# Side-chain swaps in a minibinder against YbeY

The target is endoribonuclease YbeY from Bacillota.

Target sequence: MPLITAVVPEDLDVRMEWFELLQQVGEEMLDQEGMTGAEVSLLLTNDTHIHELNKKWRGIDAPTDVLSFALREGERILLPAEGQPELLGDVVISVPRAQIQAEKYDHSVERELAFLLTHGILHLLGYDHQTRSDAETMEIRQEAVLSDLGLGRRGRGV

Starting binder sequence: SDEEVDILESLLRRLIRESRINPANREELAIKRFIAYAILGDEDATDEEIRAVIQEIQDFLSQ

Folding the sequences together gives this model.
């Protein structure tokens, strides 16, 4: 299974079916990107914890919906040990923030969680969205996976 | 130094392995991986800062 999952705190309001879905999302995203068999660490958490990580490690004193920490970034690429899957890095998602965004955009929490996960995975693989062309590339790749899994968007540009 | 970098890379590999086999501490393991990776990529990190990170990770893993 491609996701190494954790929930913090343990009493965070999460549903078991989300983990099965997100495993499928992660698998399809990695397959699409030619990274079959790689792993991603996924942490589902609350606004308080993701805020602490955002402040401590990026200097941004605000909650955020997703953070990603790539192991392939820069000149220091840590190759996997022989016979071990490559861990691409960590994706951290705030469940309460995802719930608020799902309501705002009028789609399911499942769609929003999958969107944030695919976004985080693409960042781990070195995609960015600094230009319009880069942003369009990410949107196309994310929507292909989401649509294939029945999580297609309603609305503009996605 | 090169020796300290080698130690930190070894600790990072160990943190990754622990994340796969020990789900109870995955959040803390991820934080330690991030700290290790951040200091490895910091050109301005002092030897004292690197040694402090090494010590923190070693203490965590020895629990």

All structures and binding outcomes here came from computational prediction, not from measurement.

## Round 1: R26Q

R26Q left the modelled interaction about as strong as before. On the binder's second helix, R26 had rested against target I4 and A6 and hydrogen-bonded to the backbone of target T5. The shorter glutamine only grazed that strand, so these contacts seemed dispensable. The starting design remained the parent sequence.

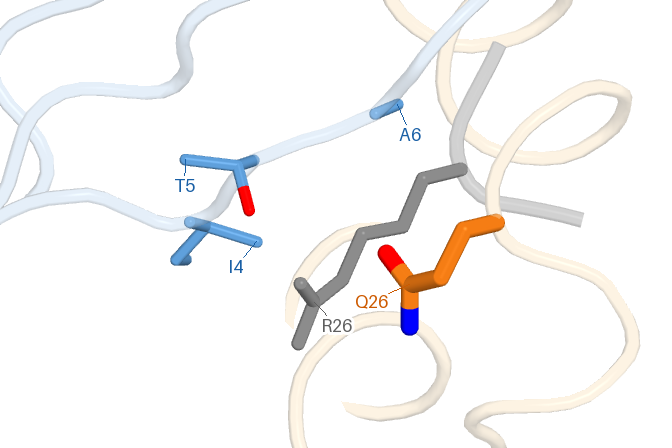
R26Q beside target I4, T5 and A6, with the old side chain gray, the new one orange and target residues blue. Dashes in these pictures mark polar contacts in a single prediction; the text counts only contacts that most of the models share.

## Round 2: R13I + E27Y

R13I + E27Y was level with the parent sequence by the score and was not kept. Isoleucine on the first helix gave up arginine's hold on target L78 and L79. On the second helix, tyrosine preserved glutamate's packing against target V8, L43 and H49, but not its hydrogen bond to the histidine. Neither polar contact appeared essential.

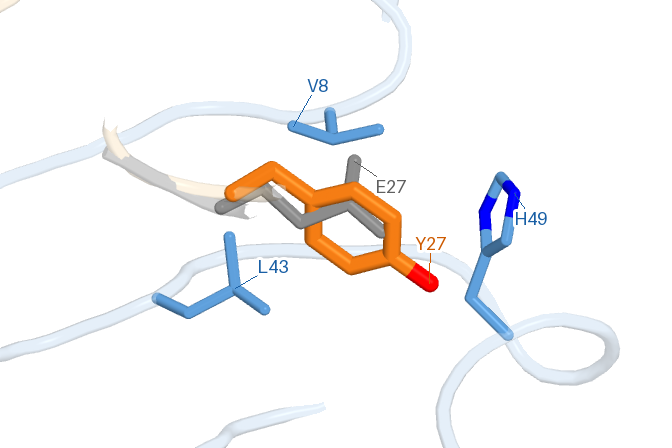
E27Y with target V8, L43 and H49.

## Round 3: Y37K

Y37K was expected to be a much stronger binder and became the parent sequence. Tyrosine, on the second helix, had hydrogen-bonded to the backbone of target loop residues L71 and E73. Lysine kept those bonds, still lay against target L71, and also reached the backbone of target R76. A flexible chain with a charged amino tip can serve several carbonyl oxygens at once, which probably suited this loop better than a rigid ring.

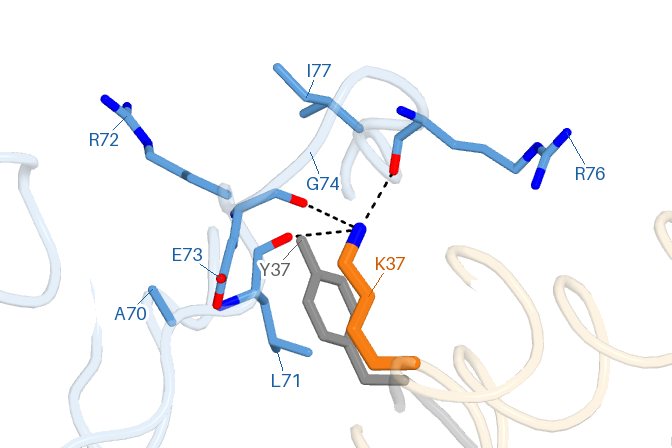
Y37K at the target loop that includes L71, E73 and R76.

## Round 4: R13K + R20Q + R33T

R13K + R20Q + R33T was expected to hurt badly and was discarded. No reliable binding arrangement emerged. In the parent sequence, R13 had touched target L78, while R20 and R33 had formed salt bridges with target E39 and D90, respectively. Removing both bridges was a plausible cause, though the swaps could not be judged separately.

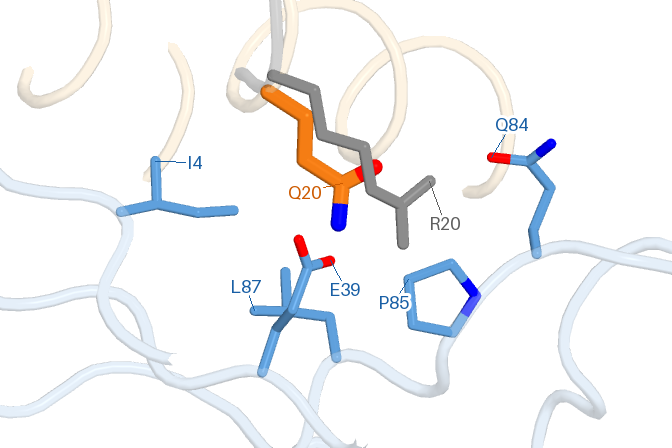
R20Q overlaid on the parent sequence's pose, near target E39, Q84 and P85.

## Round 5: R20H + F34M + G41P

With R20H + F34M + G41P, the modelled interaction got much weaker, and the parent sequence stayed. Histidine at 20 replaced the salt bridge to target E39 with a hydrogen bond and lost the bonds to target Q84 and P85. Methionine at 34 touched target F69 and D90 but not W57. Position 41 had no lasting contact either way, although proline may have disturbed the binder's second helix.

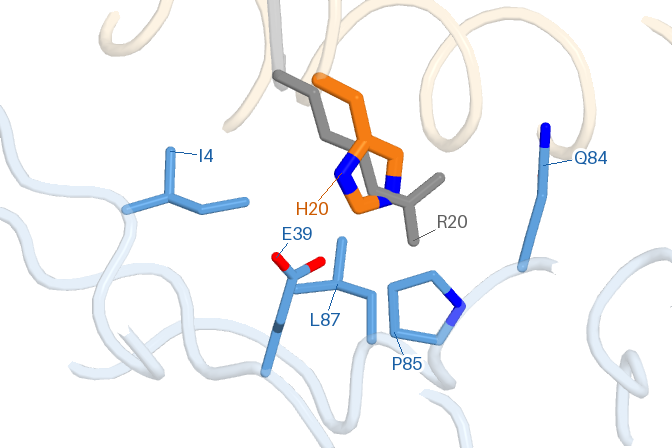
R20H near target E39, Q84 and P85.

## Round 6: F34M + I50M

F34M + I50M was superior by the score and was carried forward. This time M34 kept phenylalanine's contacts with target W57 and F69 while adding target D90. A pliable methionine may have settled more easily against those aromatic rings. Position 50, on the third helix, stayed off the interface, but an indirect contribution could not be excluded. The result suggested that F34M alone had not caused the previous round's decline.

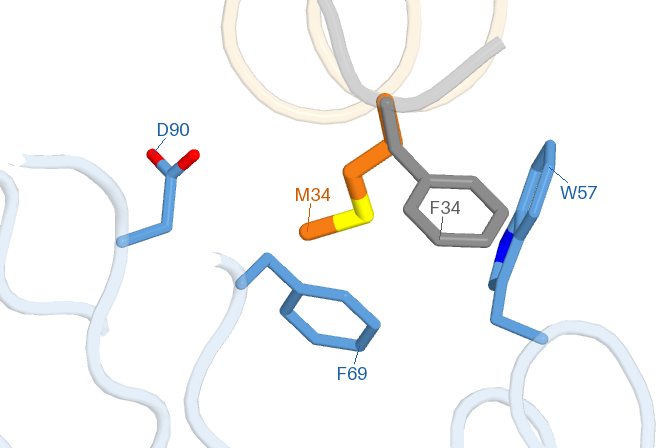
F34M with target W57, F69 and D90.

## Round 7: A30L + I31Q + I35M

A30L + I31Q + I35M was expected to help, and it became the parent sequence. All three swaps lay on the second helix. Leucine at 30 pressed against target D90, which alanine had scarcely reached. Position 31, previously without a stable contact, now met target L53 and hydrogen-bonded to target K56. Methionine at 35 loosened the contact with target W57. Fuller coverage at 30 and 31 may have explained the gain, but no swap was tested alone.

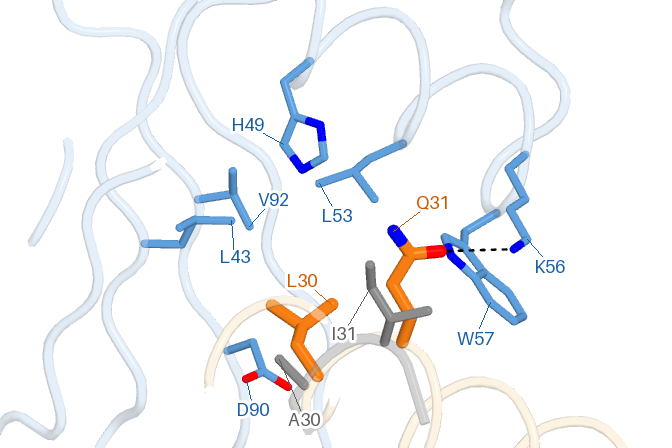
A30L and I31Q with target residues including L53, K56 and D90.

## Round 8: E9Q + E27L

E9Q + E27L was expected to be a weaker binder and was dropped. Neutral glutamine on the first helix lost the salt bridge to target R76, bonding instead to the backbone of target I77. Leucine at 27 shifted from target V8 and L43 toward L53 and could not hydrogen-bond to target H49. Either change might have been responsible.

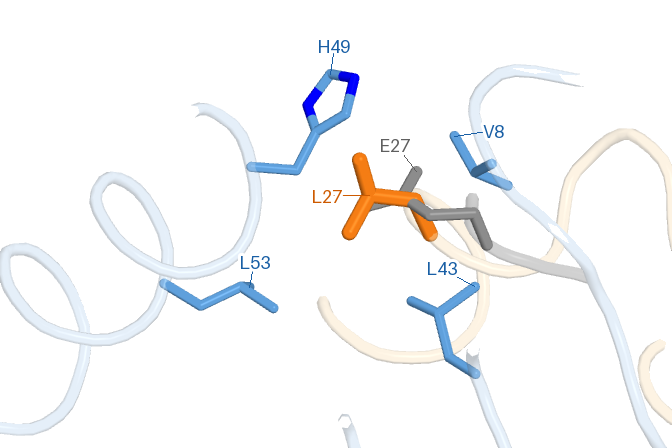
E27L among target V8, L43, H49 and L53.

## Round 9: P23K + R26H + R33K

The modelled interaction weakened with P23K + R26H + R33K, so the parent sequence stood. Lysine at binder loop position 23 merely brushed target I4, T5 and A6. Histidine at 26 lost the bond to the target T5 backbone and lay against target A6, S41 and L43. Lysine at 33 still paired with target D90 but lost arginine's contacts with target S41 and L87, a possible source of the decline.

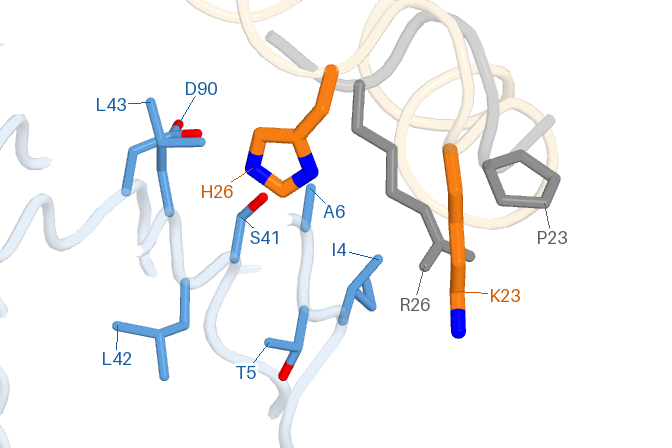
R26H and P23K near target I4, T5, A6, S41 and L43.

## Round 10: E27L + E43K

E27L + E43K was inferior by the score and was set aside. Lysine at binder loop position 43 removed a like-charge encounter with target E75 but found no steady partner. Leucine at 27 again lost target V8 and the hydrogen bond to target H49. Since tyrosine had been tolerated without that bond, reduced packing toward target V8 was the more consistent explanation, though an unproven one.

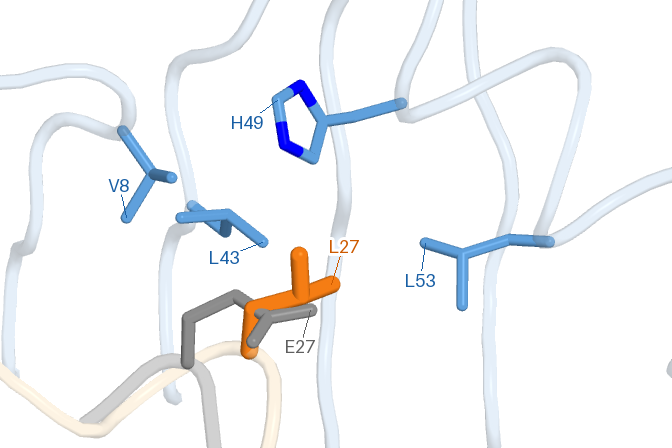
E27L beside target V8, L43, H49 and L53.

## Round 11: L12F + R20L + R26V

L12F + R20L + R26V was expected to hurt and was not adopted. Phenylalanine at 12 added target L71 to its contact with target L78, while valine at 26 retained only target A6. Leucine at 20 nestled against target E39, Q84, P85 and L87, but could supply neither the salt bridge nor the backbone hydrogen bond of arginine. The added nonpolar contact apparently did not cover the losses.

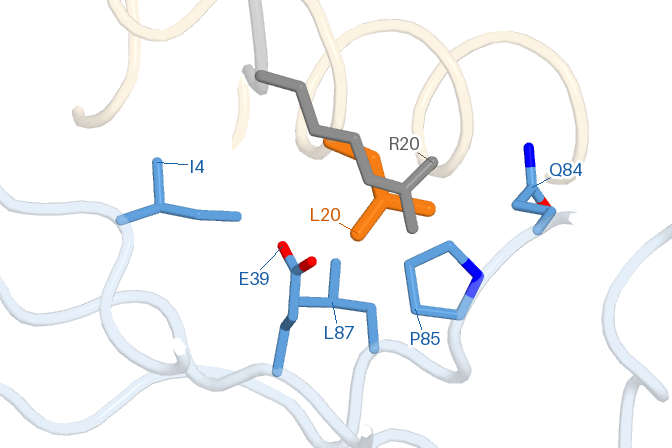
R20L with target E39, Q84, P85 and L87.

## Round 12: R33K

R33K alone was far inferior by the score, and R33 stayed. The salt bridge to target D90 survived, but the hydrogen bond to target S41 and the packing against target L87 disappeared. Charge was evidently not enough: arginine's longer reach and broad, flat tip probably let it engage these neighbours together. The contacts did not explain why round 9, which included this swap, had suffered less.

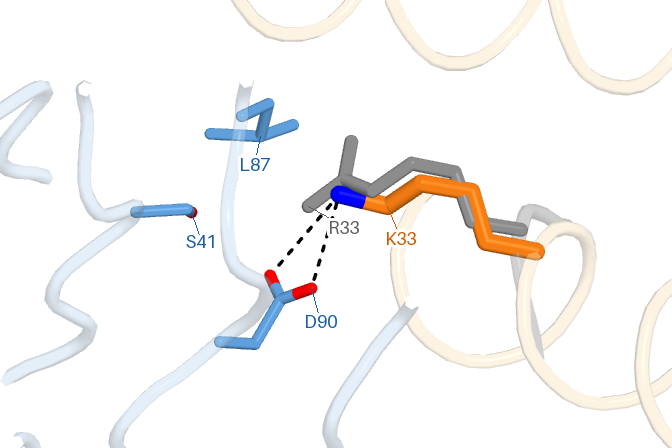
R33K with target S41, L87 and D90.

## Round 13: E9N + I16Y

E9N + I16Y was expected to be a much weaker binder and was rejected. Asparagine at 9 exchanged the salt bridge to target R76 for backbone hydrogen bonds. Tyrosine at 16 spread beyond isoleucine's partner, target L87, to target S41, L71, G89 and D90. Meanwhile, binder L12 and R13 lost their packing against target L78. The bulky ring may have displaced the first helix, or the missing charge pair may have mattered more.

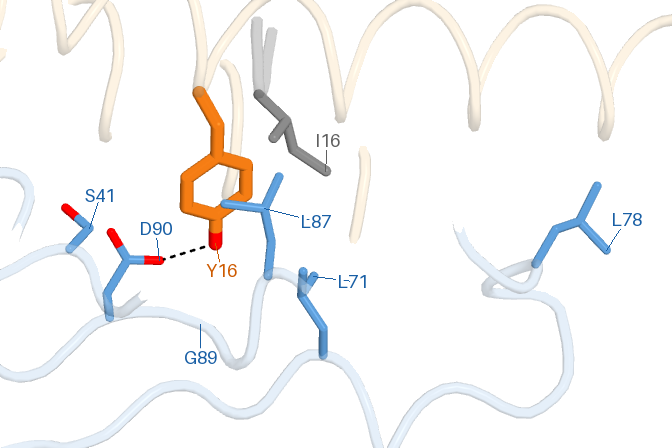
I16Y among target S41, L71, L87, G89 and D90.

## Round 14: R20Q + M34F + K37Y

Under R20Q + M34F + K37Y, the modelled interaction got far weaker, leaving the parent sequence in place. The binder adopted a different pose. Q20 touched target I4 rather than E39 and P85, and F34 met target L53 and F69 without W57. Y37 left the target loop backbone for target F69 and D90. Undoing two retained swaps while removing R20 probably stripped away too many anchors.

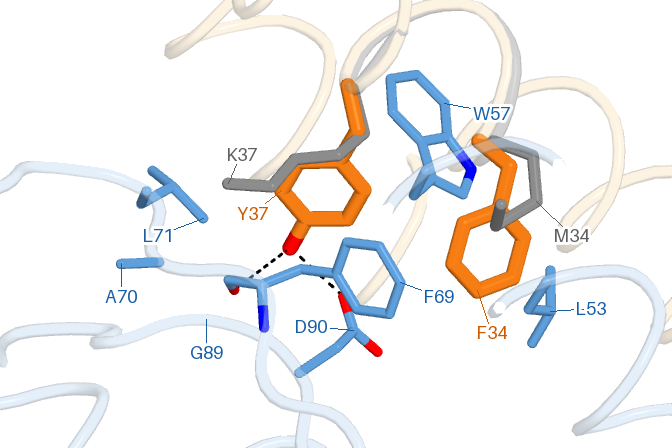
K37Y and M34F near target W57, F69, L71 and D90, with the old binder overlaid on the new pose.

## Round 15: R13V + R20I + M35W

R13V + R20I + M35W was expected to hurt greatly and went no further. The prediction did not settle on a trustworthy complex. Valine and isoleucine could not reproduce the arginines' polar links to target L79, E39 and P85, and tryptophan added bulk where M35 had only skimmed target W57. Because R13 had been replaced harmlessly before, suspicion fell more on the other two swaps.

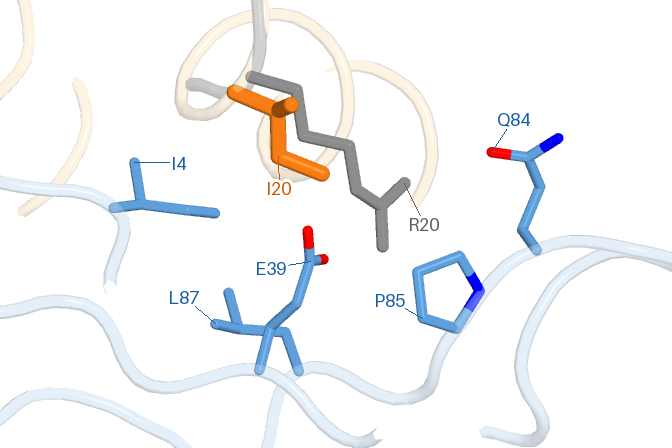
R20I superimposed on the parent sequence's pose, beside target E39 and P85.

## Round 16: E9D + R13M + L30F

E9D + R13M + L30F was expected to bind about as well as the parent sequence, which was retained. Aspartate at 9 preserved the salt bridge to target R76. Methionine at 13 kept target L78 but lost target L79 and A81. Phenylalanine at 30 extended from target D90 to L53 and F69. Position 9 thus seemed to accept a shorter acid, and position 30 a larger hydrophobic group.

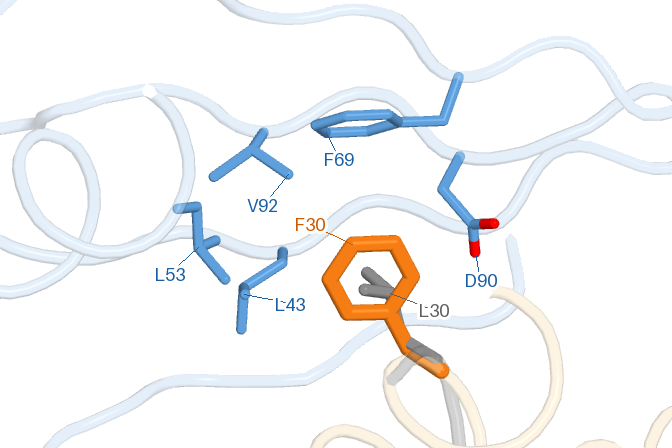
L30F with target L53, F69 and D90.

## Round 17: I16G

I16G made the modelled interaction weaker and was not kept. Glycine all but lost isoleucine's contact with target L87, and binder K37 no longer bonded to the backbone of target E73 and R76. A gap in the packing, together with glycine's poor support for helices, may have loosened the surrounding interface.

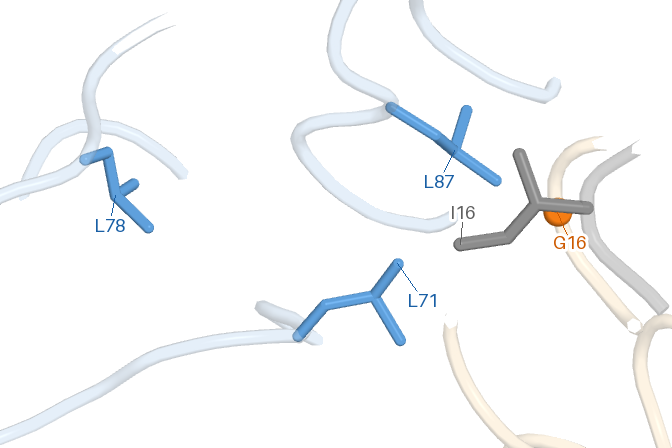
I16G near target L71, L78 and L87.

## Round 18: L30K

L30K was much inferior by the score and was discarded. Leucine had rested on target D90, whereas the lysine variant gave no dependable pose to inspect. Despite that nearby acid, a charge probably fitted poorly in a site bordered by target L43, F69 and V92, where alanine, leucine and phenylalanine had all been accommodated.

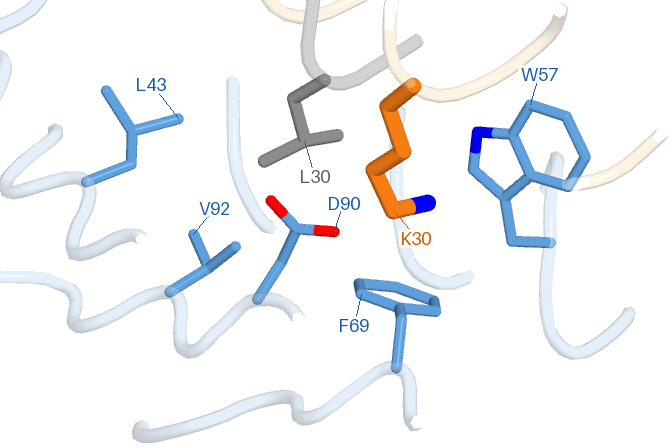
L30K near target L43, W57, F69, D90 and V92.

## The resulting design

The best design came from round 7 and carried A30L + I31Q + F34M + I35M + Y37K + I50M. It was expected to be a much stronger binder than the starting design, with a confidently predicted interface.

Final binder sequence: SDEEVDILESLLRRLIRESRINPANREELLQKRMMAKAILGDEDATDEEMRAVIQEIQDFLSQ

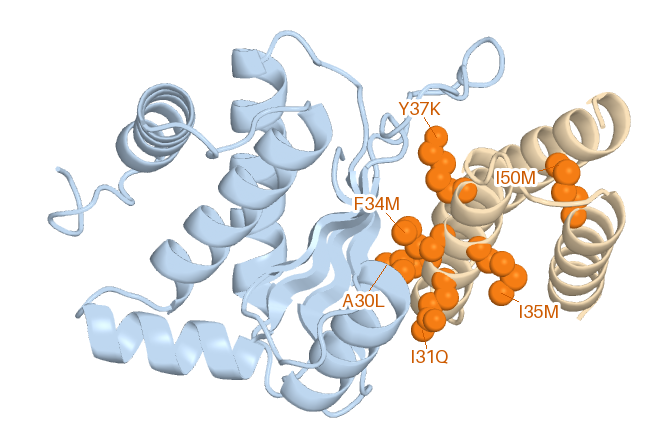
The final complex, with the target pale blue, the binder pale orange and side chains that differ from the start as orange spheres.

## What this target wants from a binder

The predictions favored lysine at binder position 37, bonding to the backbone of target L71, E73 and R76, and arginine at 33, joining target S41, L87 and D90. Single swaps supported both. They also favored R20 facing target E39 and an acid at 9 facing target R76, although those positions were only changed alongside others.

Around these polar anchors, the preferred design had isoleucine at 16 against target L87, a hydrophobic residue at 30, and methionine at 34 against target W57 and F69. Glutamine at 31, reaching target K56, belonged to a favorable combination. Glutamate or tyrosine served at 27, while 13 and 26 tolerated some replacements.

The predictions argued against lysine at 30 or 33 and glycine at 16. Less directly, they disfavored tyrosine at 16, leucine at 27, a neutral residue at 9, and replacing R20. Extra contact did not appear to compensate for losing a well-placed polar anchor.